# Edits to a minibinder against a TOBE domain-containing protein

The target was a TOBE domain-containing protein from Pseudomonadota.

Target sequence: MSVPPASLLPRLSARPFSAHDQVEAMTLAERVMVMNKGVVEQIGTPVDVYERPASQFVAAFIGAPAMNLLKGQFSSDGSRFDLDASHALPLSDTKPKWANRPVVLGIRPEHIQLSCREQGGIPLRVDTLEMLGADNLAHGRIGDTPLVVRLAHSERPQPGSTLWLHLPSDALHFFDSTHGKRLE

Starting binder sequence: EKLILFDYEGKYLGSILNEKGRAVPVELIEDGYRLSVYDVETTELLNEVDIKAKDNDDLIEKVEKYAEEN

Computed backbone of the complex, before any changes:
Amino acid sequence: MSVPPASLLPRLSARPFSAHDQVEAMTLAERVMVMNKGVVEQIGTPVDVYERPASQFVAAFIGAPAMNLLKGQFSSDGSRFDLDASHALPLSDTKPKWANRPVVLGIRPEHIQLSCREQGGIPLRVDTLEMLGADNLAHGRIGDTPLVVRLAHSERPQPGSTLWLHLPSDALHFFDSTHGKRLE
Amino acid sequence: EKLILFDYEGKYLGSILNEKGRAVPVELIEDGYRLSVYDVETTELLNEVDIKAKDNDDLIEKVEKYAEEN
């Protein structure tokens, strides 16, 4: 007959994908298991899964809003991360072991900092502003690459304006571009 | 202690964390249920079995027994 829902198996629980259910589950759980198409993506504590996602799937799934995932390639000396021909992210920690390597770079919206052009900030063109009460989300693009930035409630950039961003090196995540697994 | 399973495709009924620190997810498959045992530290698949159950109580009993044995 029909498959029992998770609520009929009190020692078995699976959570539907939603931001509200995720916050509740992450608060209550001692361990989290993230499954993707029958593959275990990660098992760990809520803190571990949030702070060190094992794959870009976990990074995109866990957290609200989702982690920004930017396709690109390390430069030939590993000193910058190239998004396209005209846009690059300078790195304070050179990664020579990943020279010329295509990767997916991750950064959570809440870890991006505002900067200015004079300090080498990276230009984000603001498309829309989502006001959430306690803070705001600026939805924009670096070139053609979408990016979301969490802003203080008082920060209300107009659509079409430019924000200059700093991406702290200790907030960056790197994932293999083919398999999506976390790189160290 | 609680183990929460996030299943993006909705094919898993849930999982048990047993006393050996192993996760035992229960997957709905075409001809029954698939029970798997994963080591939570390494994420290694340690064991797997396909079973049938006549009702929910039978399923729960078999899952709990399998989790206890593995």

All structures and outcomes described here were predicted computationally, and none was measured.

## Round 1: L3E+L5V+T43K

L3E+L5V+T43K pushed predicted binding downward from the starting design. In the binder's first strand, L3 had packed against target R31, V32 and M33, and L5 against target A14 and M35. Binder loop residue T43 had rested on target V40 and I43. The variant could not be placed reliably. New charges and a shorter side chain may have spoiled this largely nonpolar packing.

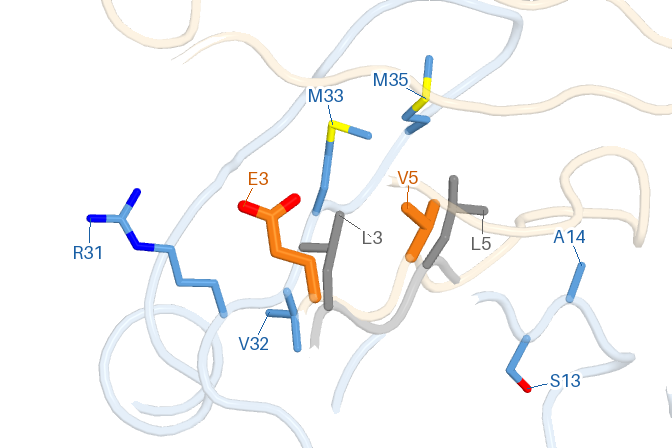
L5V+L3E near target A14, R31, V32, M33 and M35, with old side chains gray, new ones orange and target residues blue. Throughout, dashed lines are the polar contacts of just the one model drawn; only those that persist from model to model count as bonds in the text.

## Round 2: Y8E+G14F+V40A

The modelled interface after Y8E+G14F+V40A was less stable. Binder Y8 had met the target aromatics F17, F57 and F61, binder G14 had grazed target L12 to A14, and binder V40 had leaned on target I43. No dependable bound arrangement emerged. Lost packing or crowding at position 14 were both possible causes.

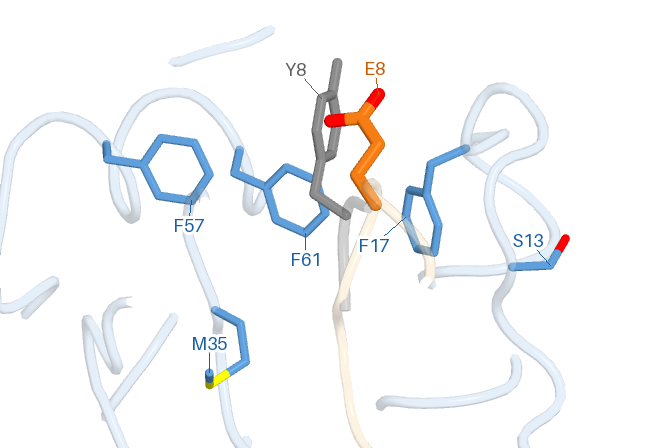
Y8E near target F17, F57 and F61.

## Round 3: L3E

Adding L3E alone was expected to make binding weaker. This edit sufficed to leave the binder without a clear placement. Glutamate might seem a natural partner for target R31, but leucine had also covered target V32 and M33, where burying a charge was probably costly.

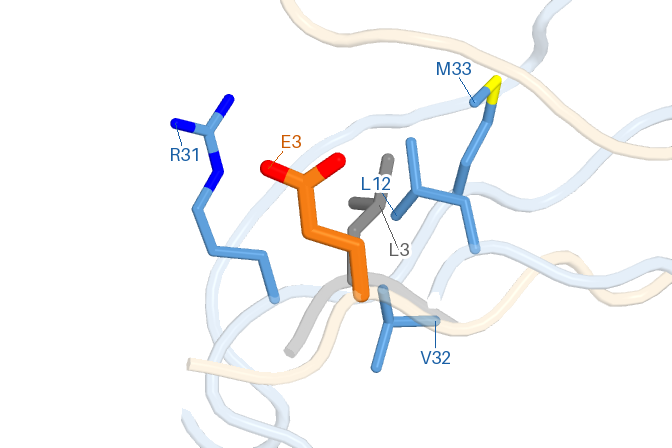
L3E near target R31, V32 and M33.

## Round 4: I16K

I16K, when placed in the working design, shifted predicted binding unfavorably. I16, in the binder's second strand, had packed against L12 on a target helix. The variant's position was uncertain, but lysine was presumably a poor match for that leucine. The starting sequence remained the working design.

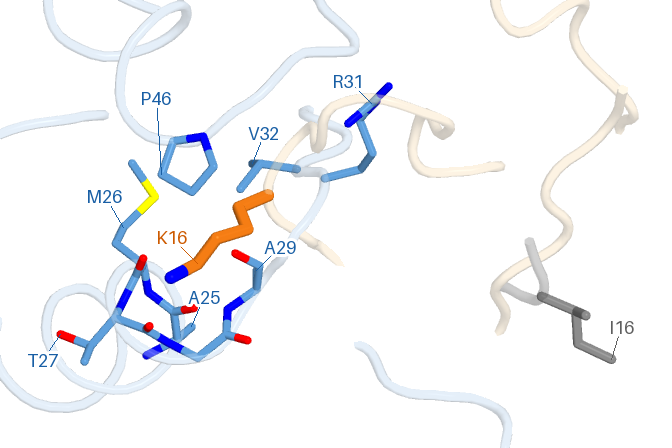
I16K, with the variant laid onto the earlier design's pose and target A25 to A29, R31 and V32 drawn.

## Round 5: S15A

Relative to the working design, S15A made a far better predicted binder and was carried forward. Both serine and alanine at this second-strand position only brushed target R11, L12, S13 and M33. Elsewhere, binder I4 gained packing against target A25, while binder F6 lost target F61. These contacts did not explain so large a gain, though removing a hydroxyl from a tight, partly nonpolar space may have helped.

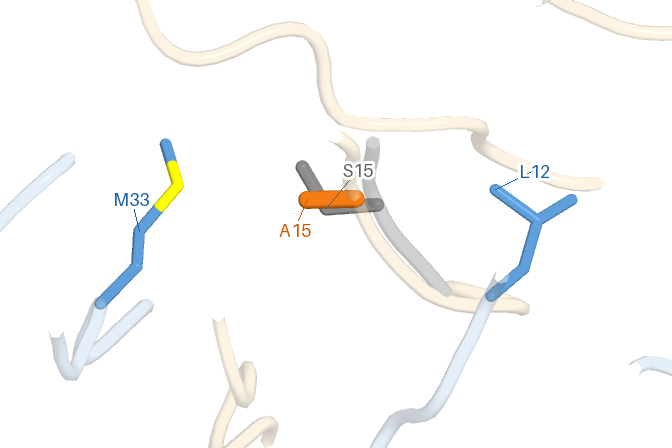
S15A near target L12 and M33.

## Round 6: A15Y

Computed binding by the A15Y variant trailed far behind that of the working design. Alanine had made only glancing contact near target L12 and M33, and tyrosine gave no trustworthy complex. Light contact apparently did not mean there was room for a ring.

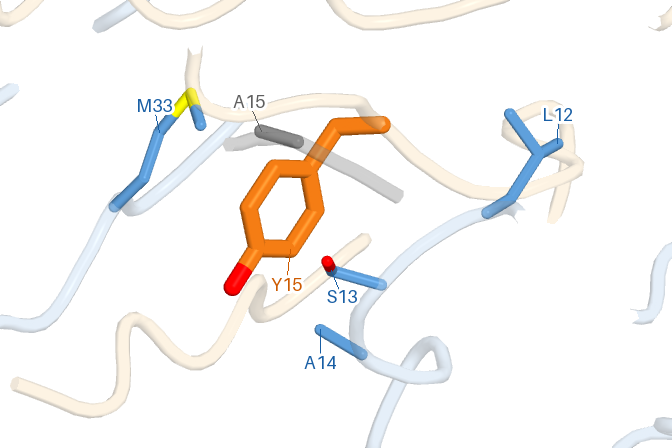
A15Y near target L12, S13, A14 and M33.

## Round 7: G14V+P25F+V40A

G14V+P25F+V40A pushed predicted binding sharply downward. Binder G14 had lain beside target L12 to A14, P25 in the third strand had contacted target M33, and binder V40 had met target I43. The variant found no convincing binding mode. As in round 2, enlarging G14 coincided with trimming V40, so neither could be blamed separately, and replacing proline may also have mattered.

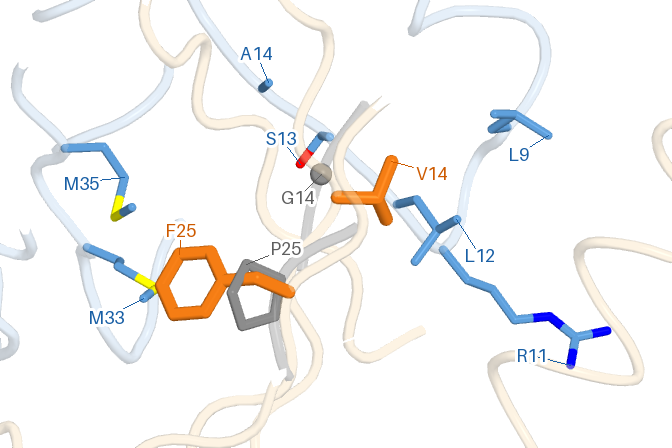
P25F+G14V, with the variant laid onto the earlier design's pose, near target L12, S13, A14 and M33.

## Round 8: Y38F

The modelled interface after Y38F was about as stable as before, and the edit was not kept. Either ring, on the binder's fourth strand, packed against target M33 and V40, suggesting that the hydroxyl contributed little. Binder F6 regained target F61, while binder L5 lost target A14.

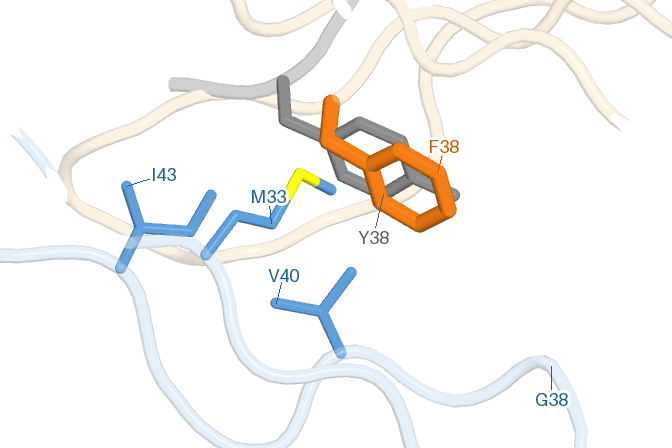
Y38F near target M33, G38, V40 and I43.

## Round 9: D39E

Adding D39E was expected to make binding no different, and aspartate stayed. Both acids in this binder loop only skimmed target I43, so the extra methylene apparently reached nothing useful.

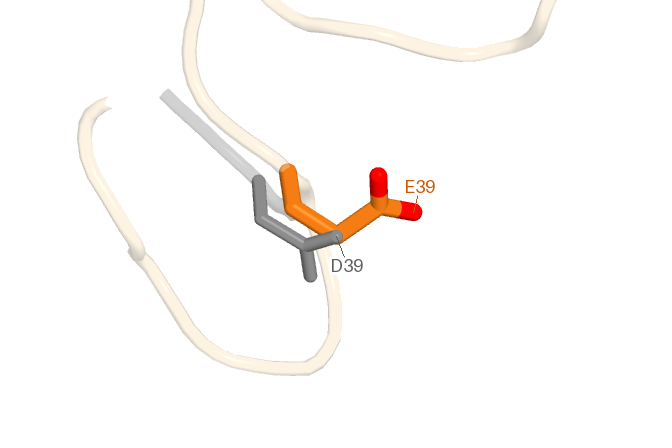
D39E, with no target residue close enough to be drawn.

## Round 10: Y8N

Y8N, when placed in the working design, shifted predicted binding favorably and was carried forward. Tyrosine had packed against target F17, F57 and F61. Asparagine kept F17, packed against target N36, and hydrogen-bonded to N36 and the backbone of target K37. These bonds plausibly outweighed the lost packing, which included binder E1 with target E30 and binder F6 with target I62. A short, neutral amide seemed to suit this polar end of the target strand.

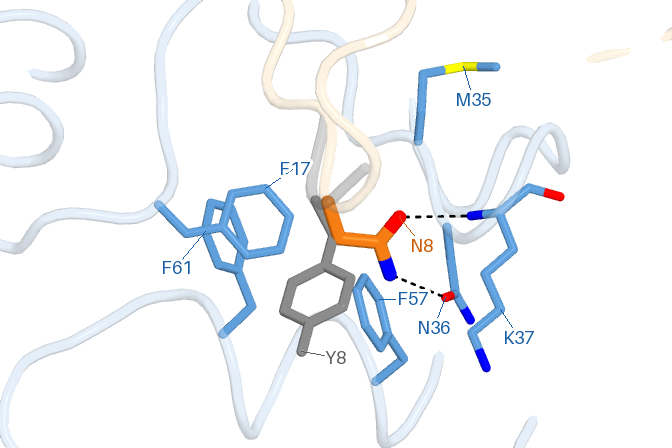
Y8N near target F17, N36, K37, F57 and F61.

## Round 11: A15V

Relative to the working design, A15V made a poorer predicted binder. Valine kept the same faint contacts with target R11, L12, S13 and M33, so these did not explain the decline. Together with serine and tyrosine, it suggested that position 15 needed to be both small and nonpolar.

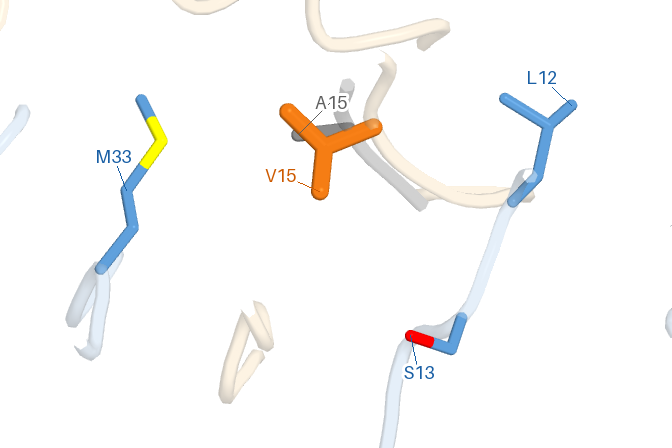
A15V near target L12, S13 and M33.

## Round 12: I4Q+L5I+D39L

Computed binding by the I4Q+L5I+D39L variant fell far below that of the working design. Binder I4 had packed against target R15, A25 and A29 while pairing its backbone with target R31 and M33. Binder L5 had paired with target S13 and R15 and covered target M33 and M35, whereas D39 was peripheral. No reliable complex was obtained. Added polarity or altered branching in the first strand was a plausible cause, although no edit was isolated.

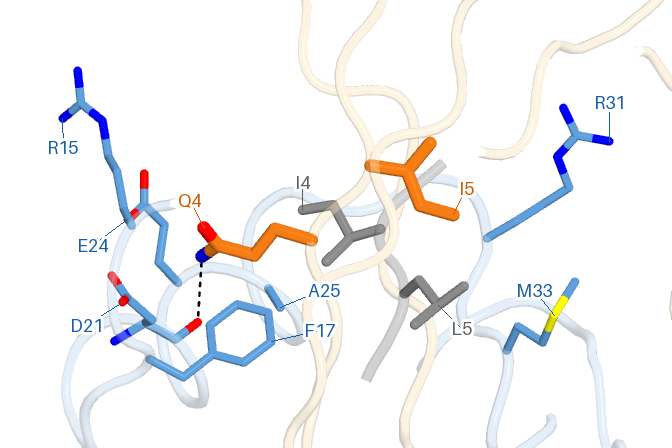
I4Q+L5I near target R15, A25, R31 and M33.

## Round 13: Y38W

Y38W pushed predicted binding downward. Tryptophan still lay against target M33 and V40, but binder I4 lost its packing with target R15, and binder T43 with target I43. The larger ring may have nudged the binder out of its best fit.

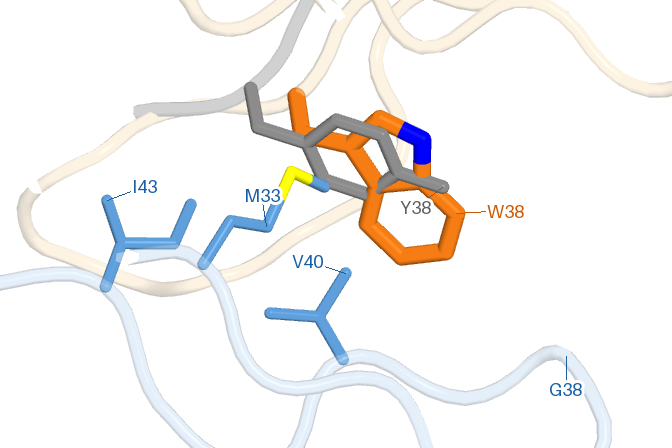
Y38W near target M33, V40 and I43.

## Round 14: E64P

The modelled interface after E64P was about as stable as before, and the edit was not kept. E64, in the binder's helix, had formed a salt bridge with target R11 at the start but by now only packed against it. Proline scarcely reached R11, and binder L13 lost target L9. This region appeared to contribute little, even though proline usually disrupts helices.

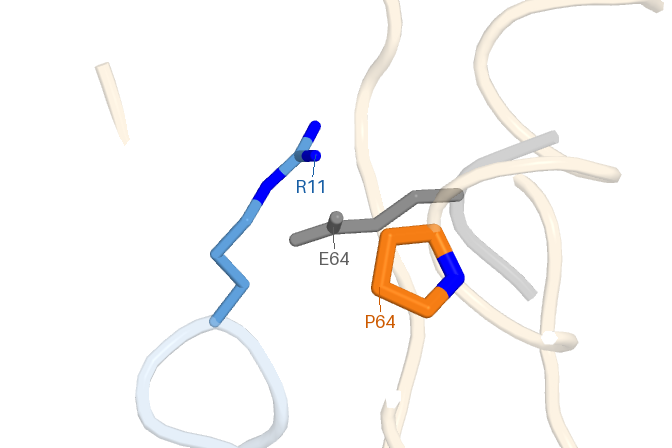
E64P near target R11.

## Round 15: F6L+D7S+I16M

Adding F6L+D7S+I16M was expected to make binding tighter, and all three were carried forward. Binder L6 preserved the backbone bonds to target M33 and M35 and the packing against target R15, A25 and V32, while trading target F17 and Q22 for F61. Position 7 remained marginal to the interface. Binder M16 packed against target L12, which I16 by then only grazed. Binder L5 lost target M33, and binder L28 lost target V3. More adaptable nonpolar side chains may have fitted better, but no single edit could be credited.

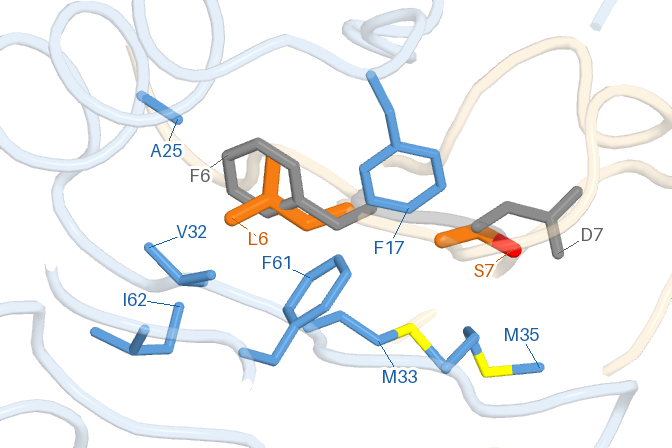
F6L+D7S near target F17, A25, V32, M35 and F61.

## Round 16: L59I

L59I, when placed in the working design, left predicted binding about where it was and was not kept. Although binder L59 had met target P4 at the start, neither isomer at this helix position now made a lasting contact, which probably explained the indifference.

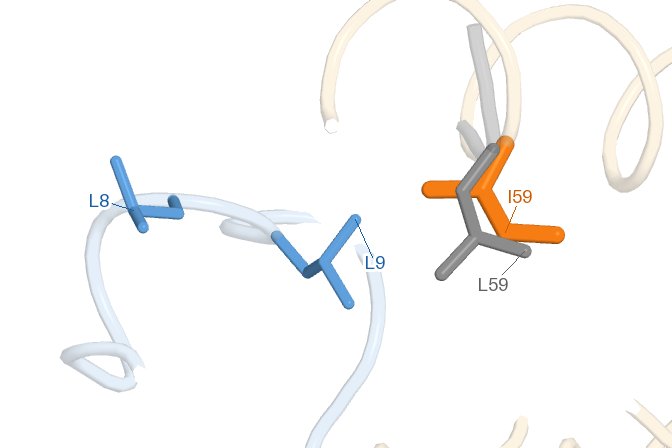
L59I with target L8 and L9 drawn.

## F6L+D7S+Y8N+S15A+I16M together

The best design overall carried these five edits and was predicted to bind far better than the start, with a confidently modelled interface.

Final binder sequence: EKLILLSNEGKYLGAMLNEKGRAVPVELIEDGYRLSVYDVETTELLNEVDIKAKDNDDLIEKVEKYAEEN

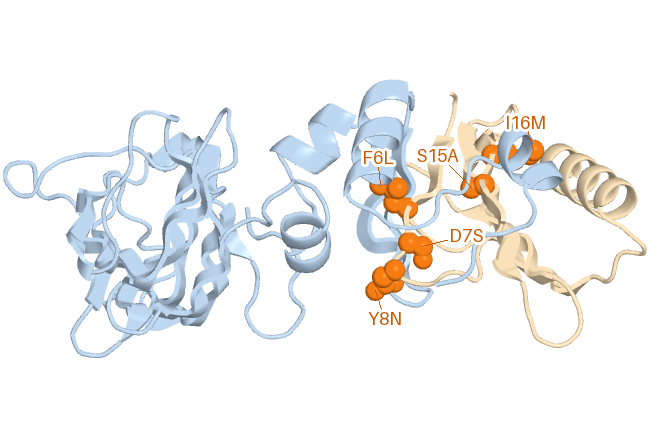
The whole final complex, with the target pale blue, the binder pale orange and side chains that differ from the start as orange spheres.

## What the target wanted from a binder

The predictions favored a first binder strand that paired its backbone with target R31, M33 and M35 on one side and target S13 and R15 on the other, with aliphatic side chains at positions 3 to 6. They favored alanine at binder position 15 and a hydrogen-bonding asparagine at position 8. A nonpolar residue at 16 suited target L12, and tyrosine or phenylalanine at 38 suited target M33 and V40. Binder positions 39, 59 and 64 tolerated the single edits tried.

The predictions disfavored glutamate at binder position 3, lysine at 16, serine, valine or tyrosine at 15, and tryptophan at 38. Combinations that enlarged binder G14 while trimming V40, or replaced L5 with a branched valine or isoleucine, also fared poorly, although their individual effects remained unresolved.